Mutating a nanobody against Protein yippee-like

The target was the eukaryotic Protein yippee-like: MGLSYNVYLNSSRIYGCKNCKTHLSNYDDILSRNFRGQHGKAYLFNTVVNISEAEPVERNMTTGRHIVRDISCRQCNEIVGWKYDKAYEASEGYKEGKFILEAELLVNVR

The starting nanobody, numbered sequentially like the target rather than by an antibody scheme: DVQLQASGGGSVQAGGSLRLSCVASQNIFSIKIMGWYRQVPGSQRERVALIIGRAIEYAGSVEGRFTISRDNAKNSIYLQMNNLKPEDSAVYYCRAFDSTSYWGQGTQVTVSS

Predicted starting complex, target first:
Amino acid sequence: MGLSYNVYLNSSRIYGCKNCKTHLSNYDDILSRNFRGQHGKAYLFNTVVNISEAEPVERNMTTGRHIVRDISCRQCNEIVGWKYDKAYEASEGYKEGKFILEAELLVNVR
Amino acid sequence: DVQLQASGGGSVQAGGSLRLSCVASQNIFSIKIMGWYRQVPGSQRERVALIIGRAIEYAGSVEGRFTISRDNAKNSIYLQMNNLKPEDSAVYYCRAFDSTSYWGQGTQVTVSS
């Protein structure tokens, strides 16, 4: 698929990129608020839209080794969080395919 | 596609108990994140309880009174609701998270004072 247009979410509560307000996810897709990133609080989401994924990197975390990718707003290229590609510890497997968005980098769009 | 069917709602007096069931249309063993949500008409839907891998989270308003569980052999999740209060009255929905998410149809709980 070549260049694609933004997905517009139709949920009652939507998070957008703080810089450009492009829709990123919705309130109902929050899985956990018990995460932290470089900018303080971070939220684990089931689904995120309108992002670009960087190359995967291995990271040693307190919860073990993970493979993650930075994710950026597709419209303005600001980094907004990361995606978990792989969790090597079985107890962390629920993160695989899920996304972190940093709360400080979000704005309520609706 | 996973279809979810919620049941077990009904009317009960305050202090009573109900047990909600949610049956999936197919094997749910690989689905690691499942939960219950509730909604009062005109209000935002709120999360009640969530199984996240091996961990369980409850909304503060129900902690100590509600218990979520799953039975993979029956492709089901349950919500045991004890010491029910009028403010627990709502439509309760089960939800499963995979690459997308699936919602049940909902079951009405009405708690009278």

All structures and effects described here came from computation, not from experiment.

The first mutant put L50K into CDR2 of the starting nanobody, the initial template, where the leucine grazed target L31. It was predicted to diminish binding sharply. No reliable pose emerged, perhaps because a charged lysine was a poor neighbor for the target's nonpolar leucine.

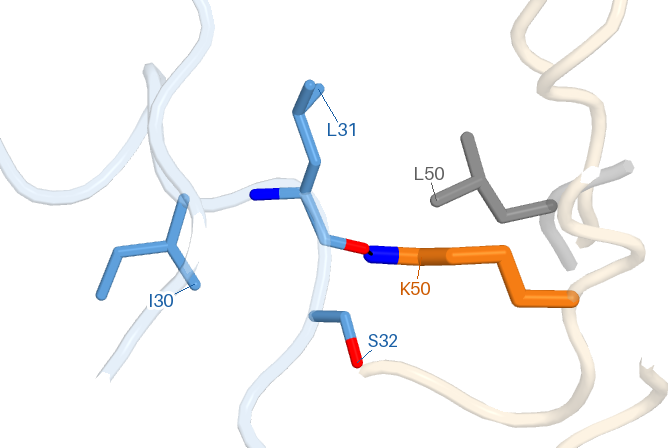
L50K near target I30, L31 and S32, with the old side chain gray, the new one orange and target residues blue. Only one of the repeated predictions is pictured each time, with dashes for its possible hydrogen bonds; a bond that most other predictions lack is treated as absent in the text.

Next, R54S in CDR2 joined R95H, F97Y and D98Y in CDR3. Binder R95 had formed a salt bridge with target D29 and hydrogen-bonded to the target D28 backbone. Binder F97 lay against target L31 and N46, the D98 backbone bonded to target K98, and R54 brushed target S91. This mutant ranked far lower, and its placement was uncertain. A shorter, mostly neutral histidine would struggle to keep the salt bridge, though any of the four mutations could have contributed.

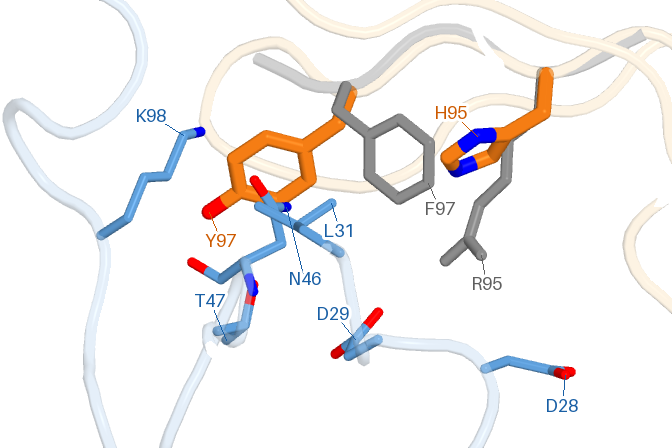
F97Y and R95H overlaid on the template's pose, near target D28, D29, L31 and N46.

I52V, E57G and F97S shortened three binder side chains: I52 had rested on target Y94, E57 had hydrogen-bonded to target N34, and F97 had covered target L31 and N46. The trio was expected to reduce affinity greatly. It gave no dependable pose, plausibly because it removed both nonpolar surface and a polar anchor.

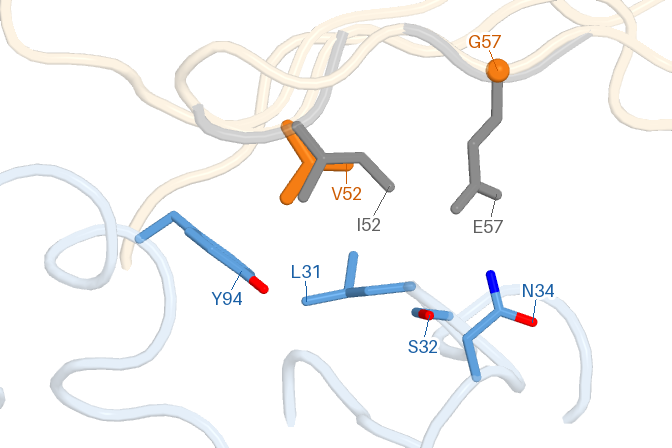
I52V and E57G overlaid on the template's pose, near target L31, N34 and Y94.

Another mutant combined I33V, E57Q, F97Y and S101E. In CDR1, I33 had packed against target L31 and Y94, while S101 skimmed target D29 and N46. E57 and F97 had their contacts with target N34, L31 and N46. The combination was predicted to destabilize the complex severely, leaving its geometry unresolved. Thinner packing or repulsion between the new glutamate and target D29 might have been responsible.

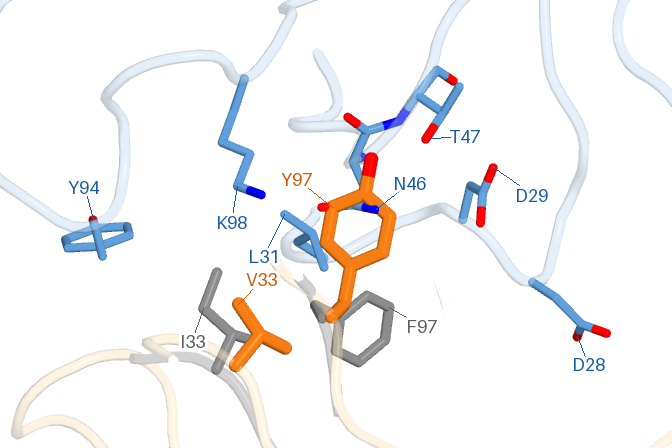
F97Y and I33V overlaid on the template's pose, near target L31, N46 and Y94.

K32L and I52L replaced two binder residues that leaned on target Y94, while T100G removed a faint contact with target N46. Together they ranked much lower. With no trustworthy pose, the contacts offered no explanation and no single mutation could be blamed.

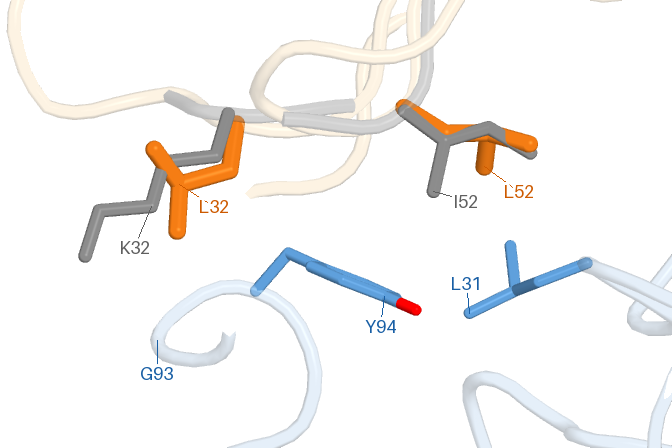
K32L and I52L overlaid on the template's pose, near target L31, G93 and Y94.

L50F, G53R, D98N and S101Y came as a set. Binder L50 had lightly touched target L31, G53 target Y94, and S101 target D29 and N46, while the D98 backbone bonded to target K98. The set was predicted to impair binding, and the nanobody found no clear position. Three larger side chains may have crowded the interface.

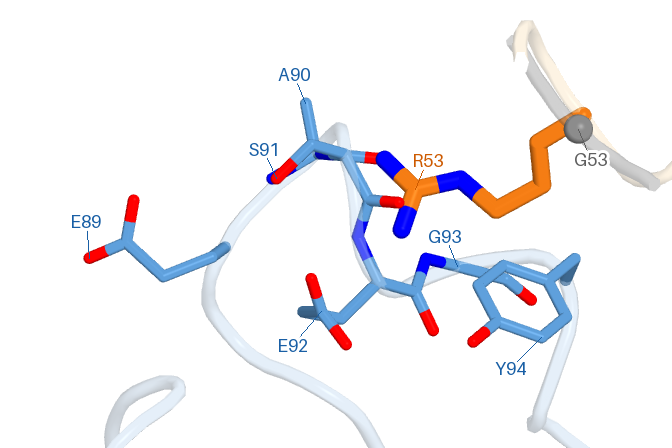
G53R overlaid on the template's pose, beside target residues E89 to Y94.

L50R returned to the binder position beside target L31, accompanied by S99G and T100A. Both CDR3 residues had grazed target N46, and S99 also target T47. This mutant was expected to reduce affinity steeply and lacked a convincing pose. As with L50K, a positive charge at position 50 was a likely liability, although the CDR3 mutations could also have mattered.

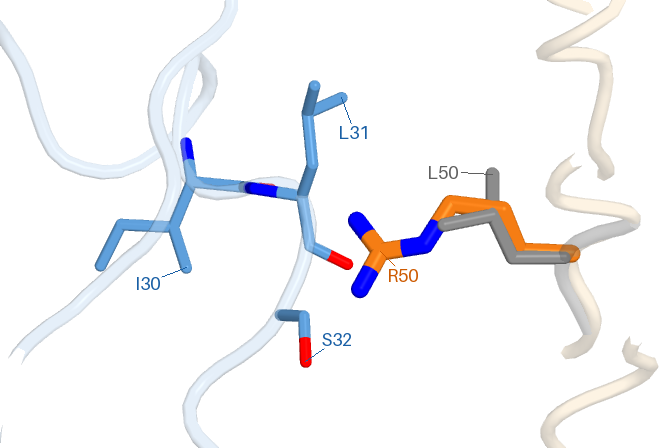
L50R overlaid on the template's pose, near target I30, L31 and S32.

I33N, I52E and G53D altered three binder residues around target Y94. Both isoleucines had packed on its side chain, I33 also reached target L31, and G53 made only slight contact. The result ranked far below the template, with no settled binding mode. Polar and acidic groups probably suited this nonpolar patch badly, since burying them means giving up favorable contact with water.

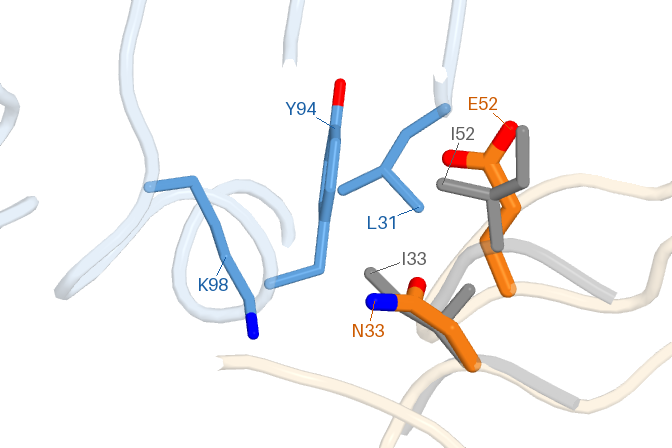
I52E and I33N overlaid on the template's pose, near target L31, Y94 and K98.

I52V was then tested alone, taking one carbon from a side chain that rested on target Y94. It was predicted to impair binding severely. No firm pose remained, suggesting that valine was too short to fill the space against the ring. This mutation alone might have accounted for the drop seen when it accompanied E57G and F97S.

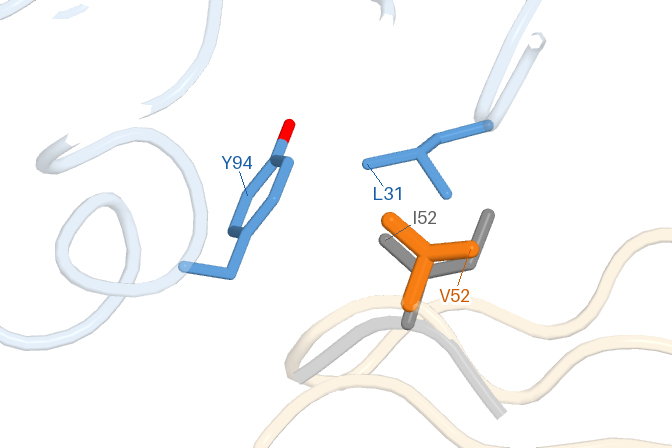
I52V beside target L31 and Y94.

A55Y, F97W and D98G followed. Binder A55 in CDR2 had no lasting contact, whereas F97 packed on target L31 and N46 and the D98 backbone bonded to target K98. The mutant ranked lower and could not be placed reliably. Tryptophan may have been too bulky, or glycine may have loosened CDR3.

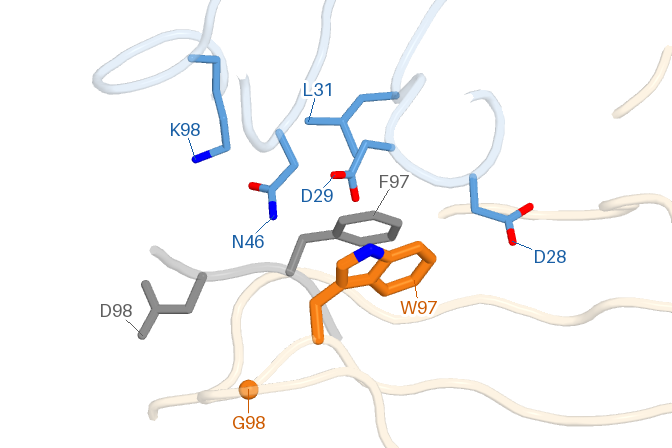
F97W and D98G near target D28, D29, L31, N46 and K98.

R95L by itself replaced the arginine that paired with target D29 and bonded to the target D28 backbone. A large loss of affinity was expected, and no credible pose was found. Leucine can supply neither a charge nor side-chain hydrogen bonds, so this acidic patch apparently needed the arginine.

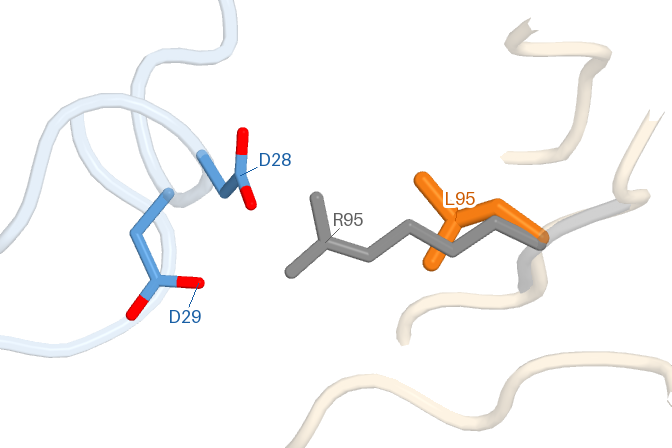
R95L overlaid on the template's pose, near target D28 and D29.

I33R, I52V, R95Y and F97V changed the binder's packing on target L31, Y94 and N46, along with its bonds to target D28 and D29. They were predicted to destabilize the complex greatly, and the pose was indeterminate. That fitted the single mutants, since this one both carried I52V and lacked R95.

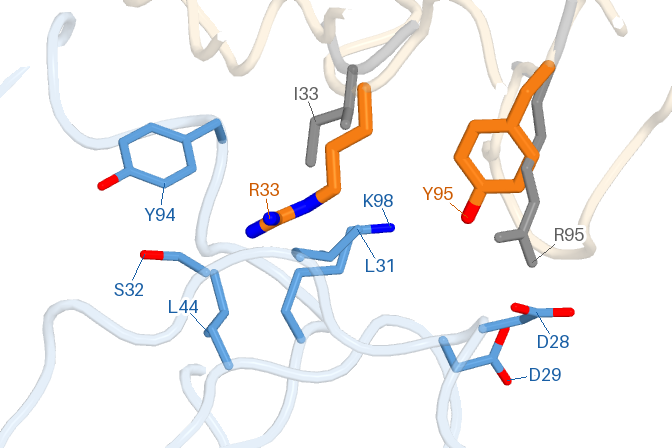
I33R and R95Y overlaid on the template's pose, near target D28, D29, L31 and Y94.

The next mutant held I31D, R54G, A55Y and D98G. Binder I31 and A55 had no persistent contacts, R54 brushed target S91, and the D98 backbone bonded to target K98. It ranked far lower, without a well-defined pose. The contacts did little to explain this, though two new glycines might have made the loops too flexible.

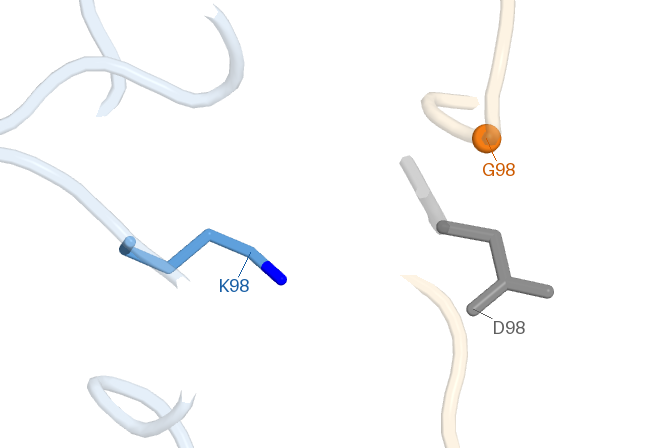
D98G beside target K98.

A55Y was also tried alone, replacing an alanine that made no consistent contact. It was predicted to boost binding and became the template. The tyrosine hydrogen-bonded to target S32 and packed against target S32 and Y94, probably helping by offering both a ring and a hydroxyl. Binder I52 and framework R47 gained packing on target L31, and R47 added a backbone bond to target Y27. Meanwhile, binder K32 and I33 lost their packing on target Y94, and Q44 its bond to target R13. The two earlier mutants containing A55Y had presumably suffered from their other mutations.

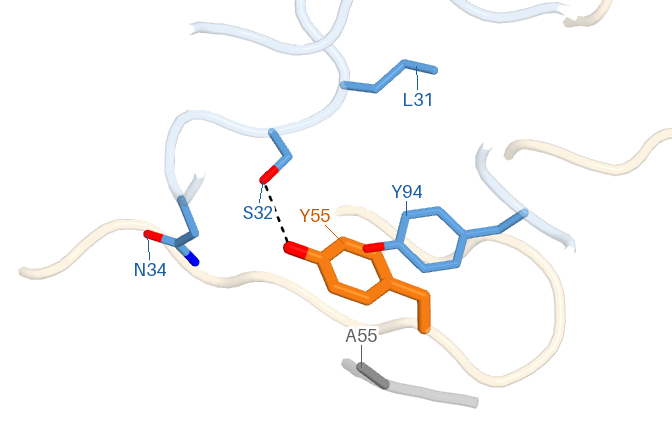
A55Y near target L31, S32, N34 and Y94.

On this template, I52L and Y55D were combined with D98L and S99T. Binder I52 had packed on target L31 and Y94, and Y55 had engaged target S32 and Y94. The D98 backbone here bonded to target N46, while S99 had no stable partner. The mutant was expected to enhance affinity greatly, and all four mutations were carried forward.

The pose shifted. Binder L52 packed on target Y94 only, D55 made no regular contact, T99 grazed target N46 and T47, and the L98 backbone bonded to both target N46 and K98. Binder K32 and I33 regained target Y94, and Q44 bonded to target S12. Binder Q44 and R45 lost contacts with target R13, and R45 its salt bridge to target D28. Better seating of CDR1 and CDR3 may have outweighed these losses and the missing tyrosine, but no mutation could be credited individually.

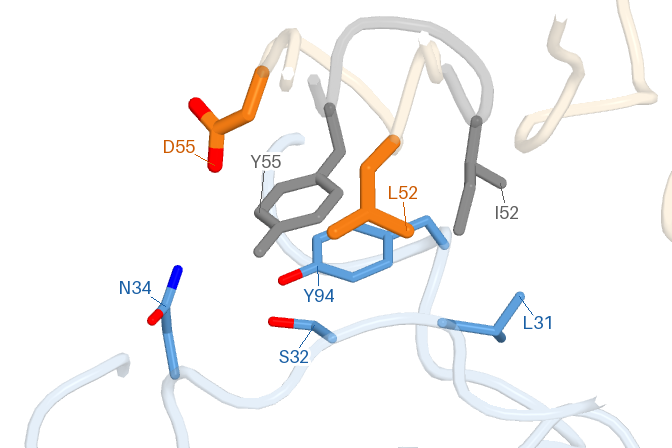
I52L and Y55D near target L31, S32, N34 and Y94.

I33V, L50I, L52V and R54Y were made on the updated template. There, binder I33 packed on target L31 and Y94, L50 on target L31, L52 on target Y94, and R54 on target S91. The mutant was predicted to diminish binding drastically and yielded no secure pose. Valine at position 52 was again a suspect, and the other mutations may have further disturbed the packing.

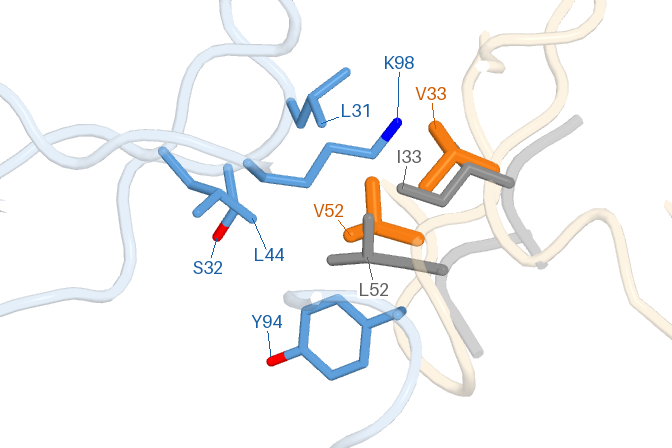
L52V and I33V near target L31, S32, L44 and Y94.

R54P, D55Y and T100R went onto the same template, where R54 lay against target S91, D55 had no steady partner, and T100 skimmed target N46 and T47. This mutant ranked higher and was kept. Binder P54 still packed on target S91, and R100 only brushed target N46. The restored Y55 now hydrogen-bonded to target E92 and packed on target E92 and Y94. Those contacts were a plausible source of the gain, though proline may also have stiffened CDR2.

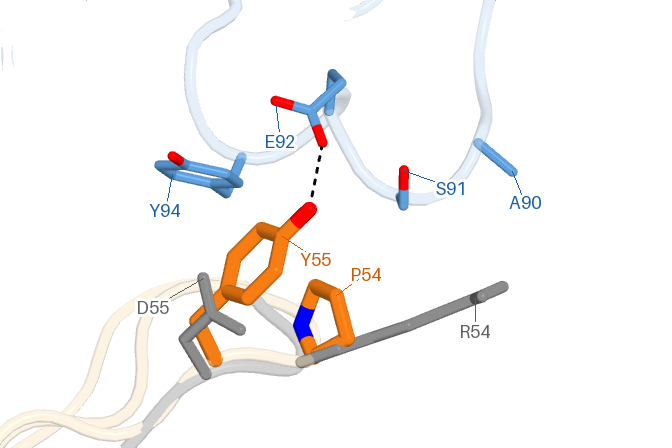
D55Y and R54P near target A90, S91, E92 and Y94.

That mutant was the best overall, ranking far above the start with a confidently predicted interface. It carried I52L, R54P, A55Y, D98L, S99T and T100R: DVQLQASGGGSVQAGGSLRLSCVASQNIFSIKIMGWYRQVPGSQRERVALILGPYIEYAGSVEGRFTISRDNAKNSIYLQMNNLKPEDSAVYYCRAFLTRSYWGQGTQVTVSS

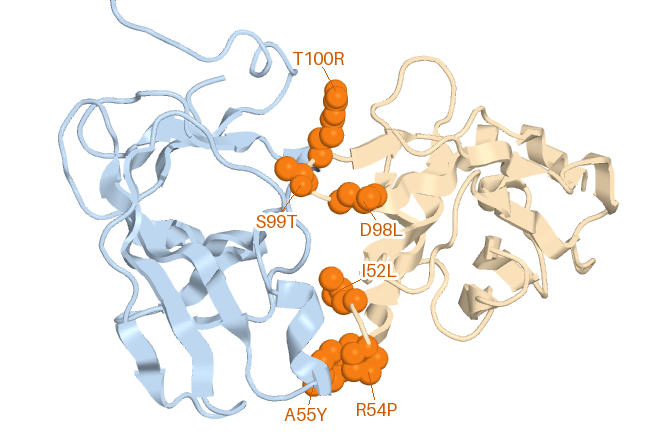
The final complex, with the target pale blue, the binder pale orange and side chains that differ from the start as orange spheres.

For this target, the predictions favored nonpolar cover over its L31 and Y94, supplied by binder I33, L50, F97 and a leucine or isoleucine at 52, with K32 also lying against target Y94. They favored arginine at binder position 95 for target D28 and D29, and tyrosine at 55 beside target Y94, although a strong design without that tyrosine was also modelled. Hydrogen bonds completed the interface: binder E57 to target S32 and N34, framework R47 to the backbone of target I30 and L31, Q44 to target S12 and R13, and the backbone at 98 to target N46 and K98.

The clearest things to avoid, each predicted to weaken binding greatly on its own, were lysine at binder position 50, valine at 52 and leucine in place of R95. Every mutant that changed binder I33, E57 or F97 also ranked lower, but those mutations never came alone, so the case for preserving these residues was less direct.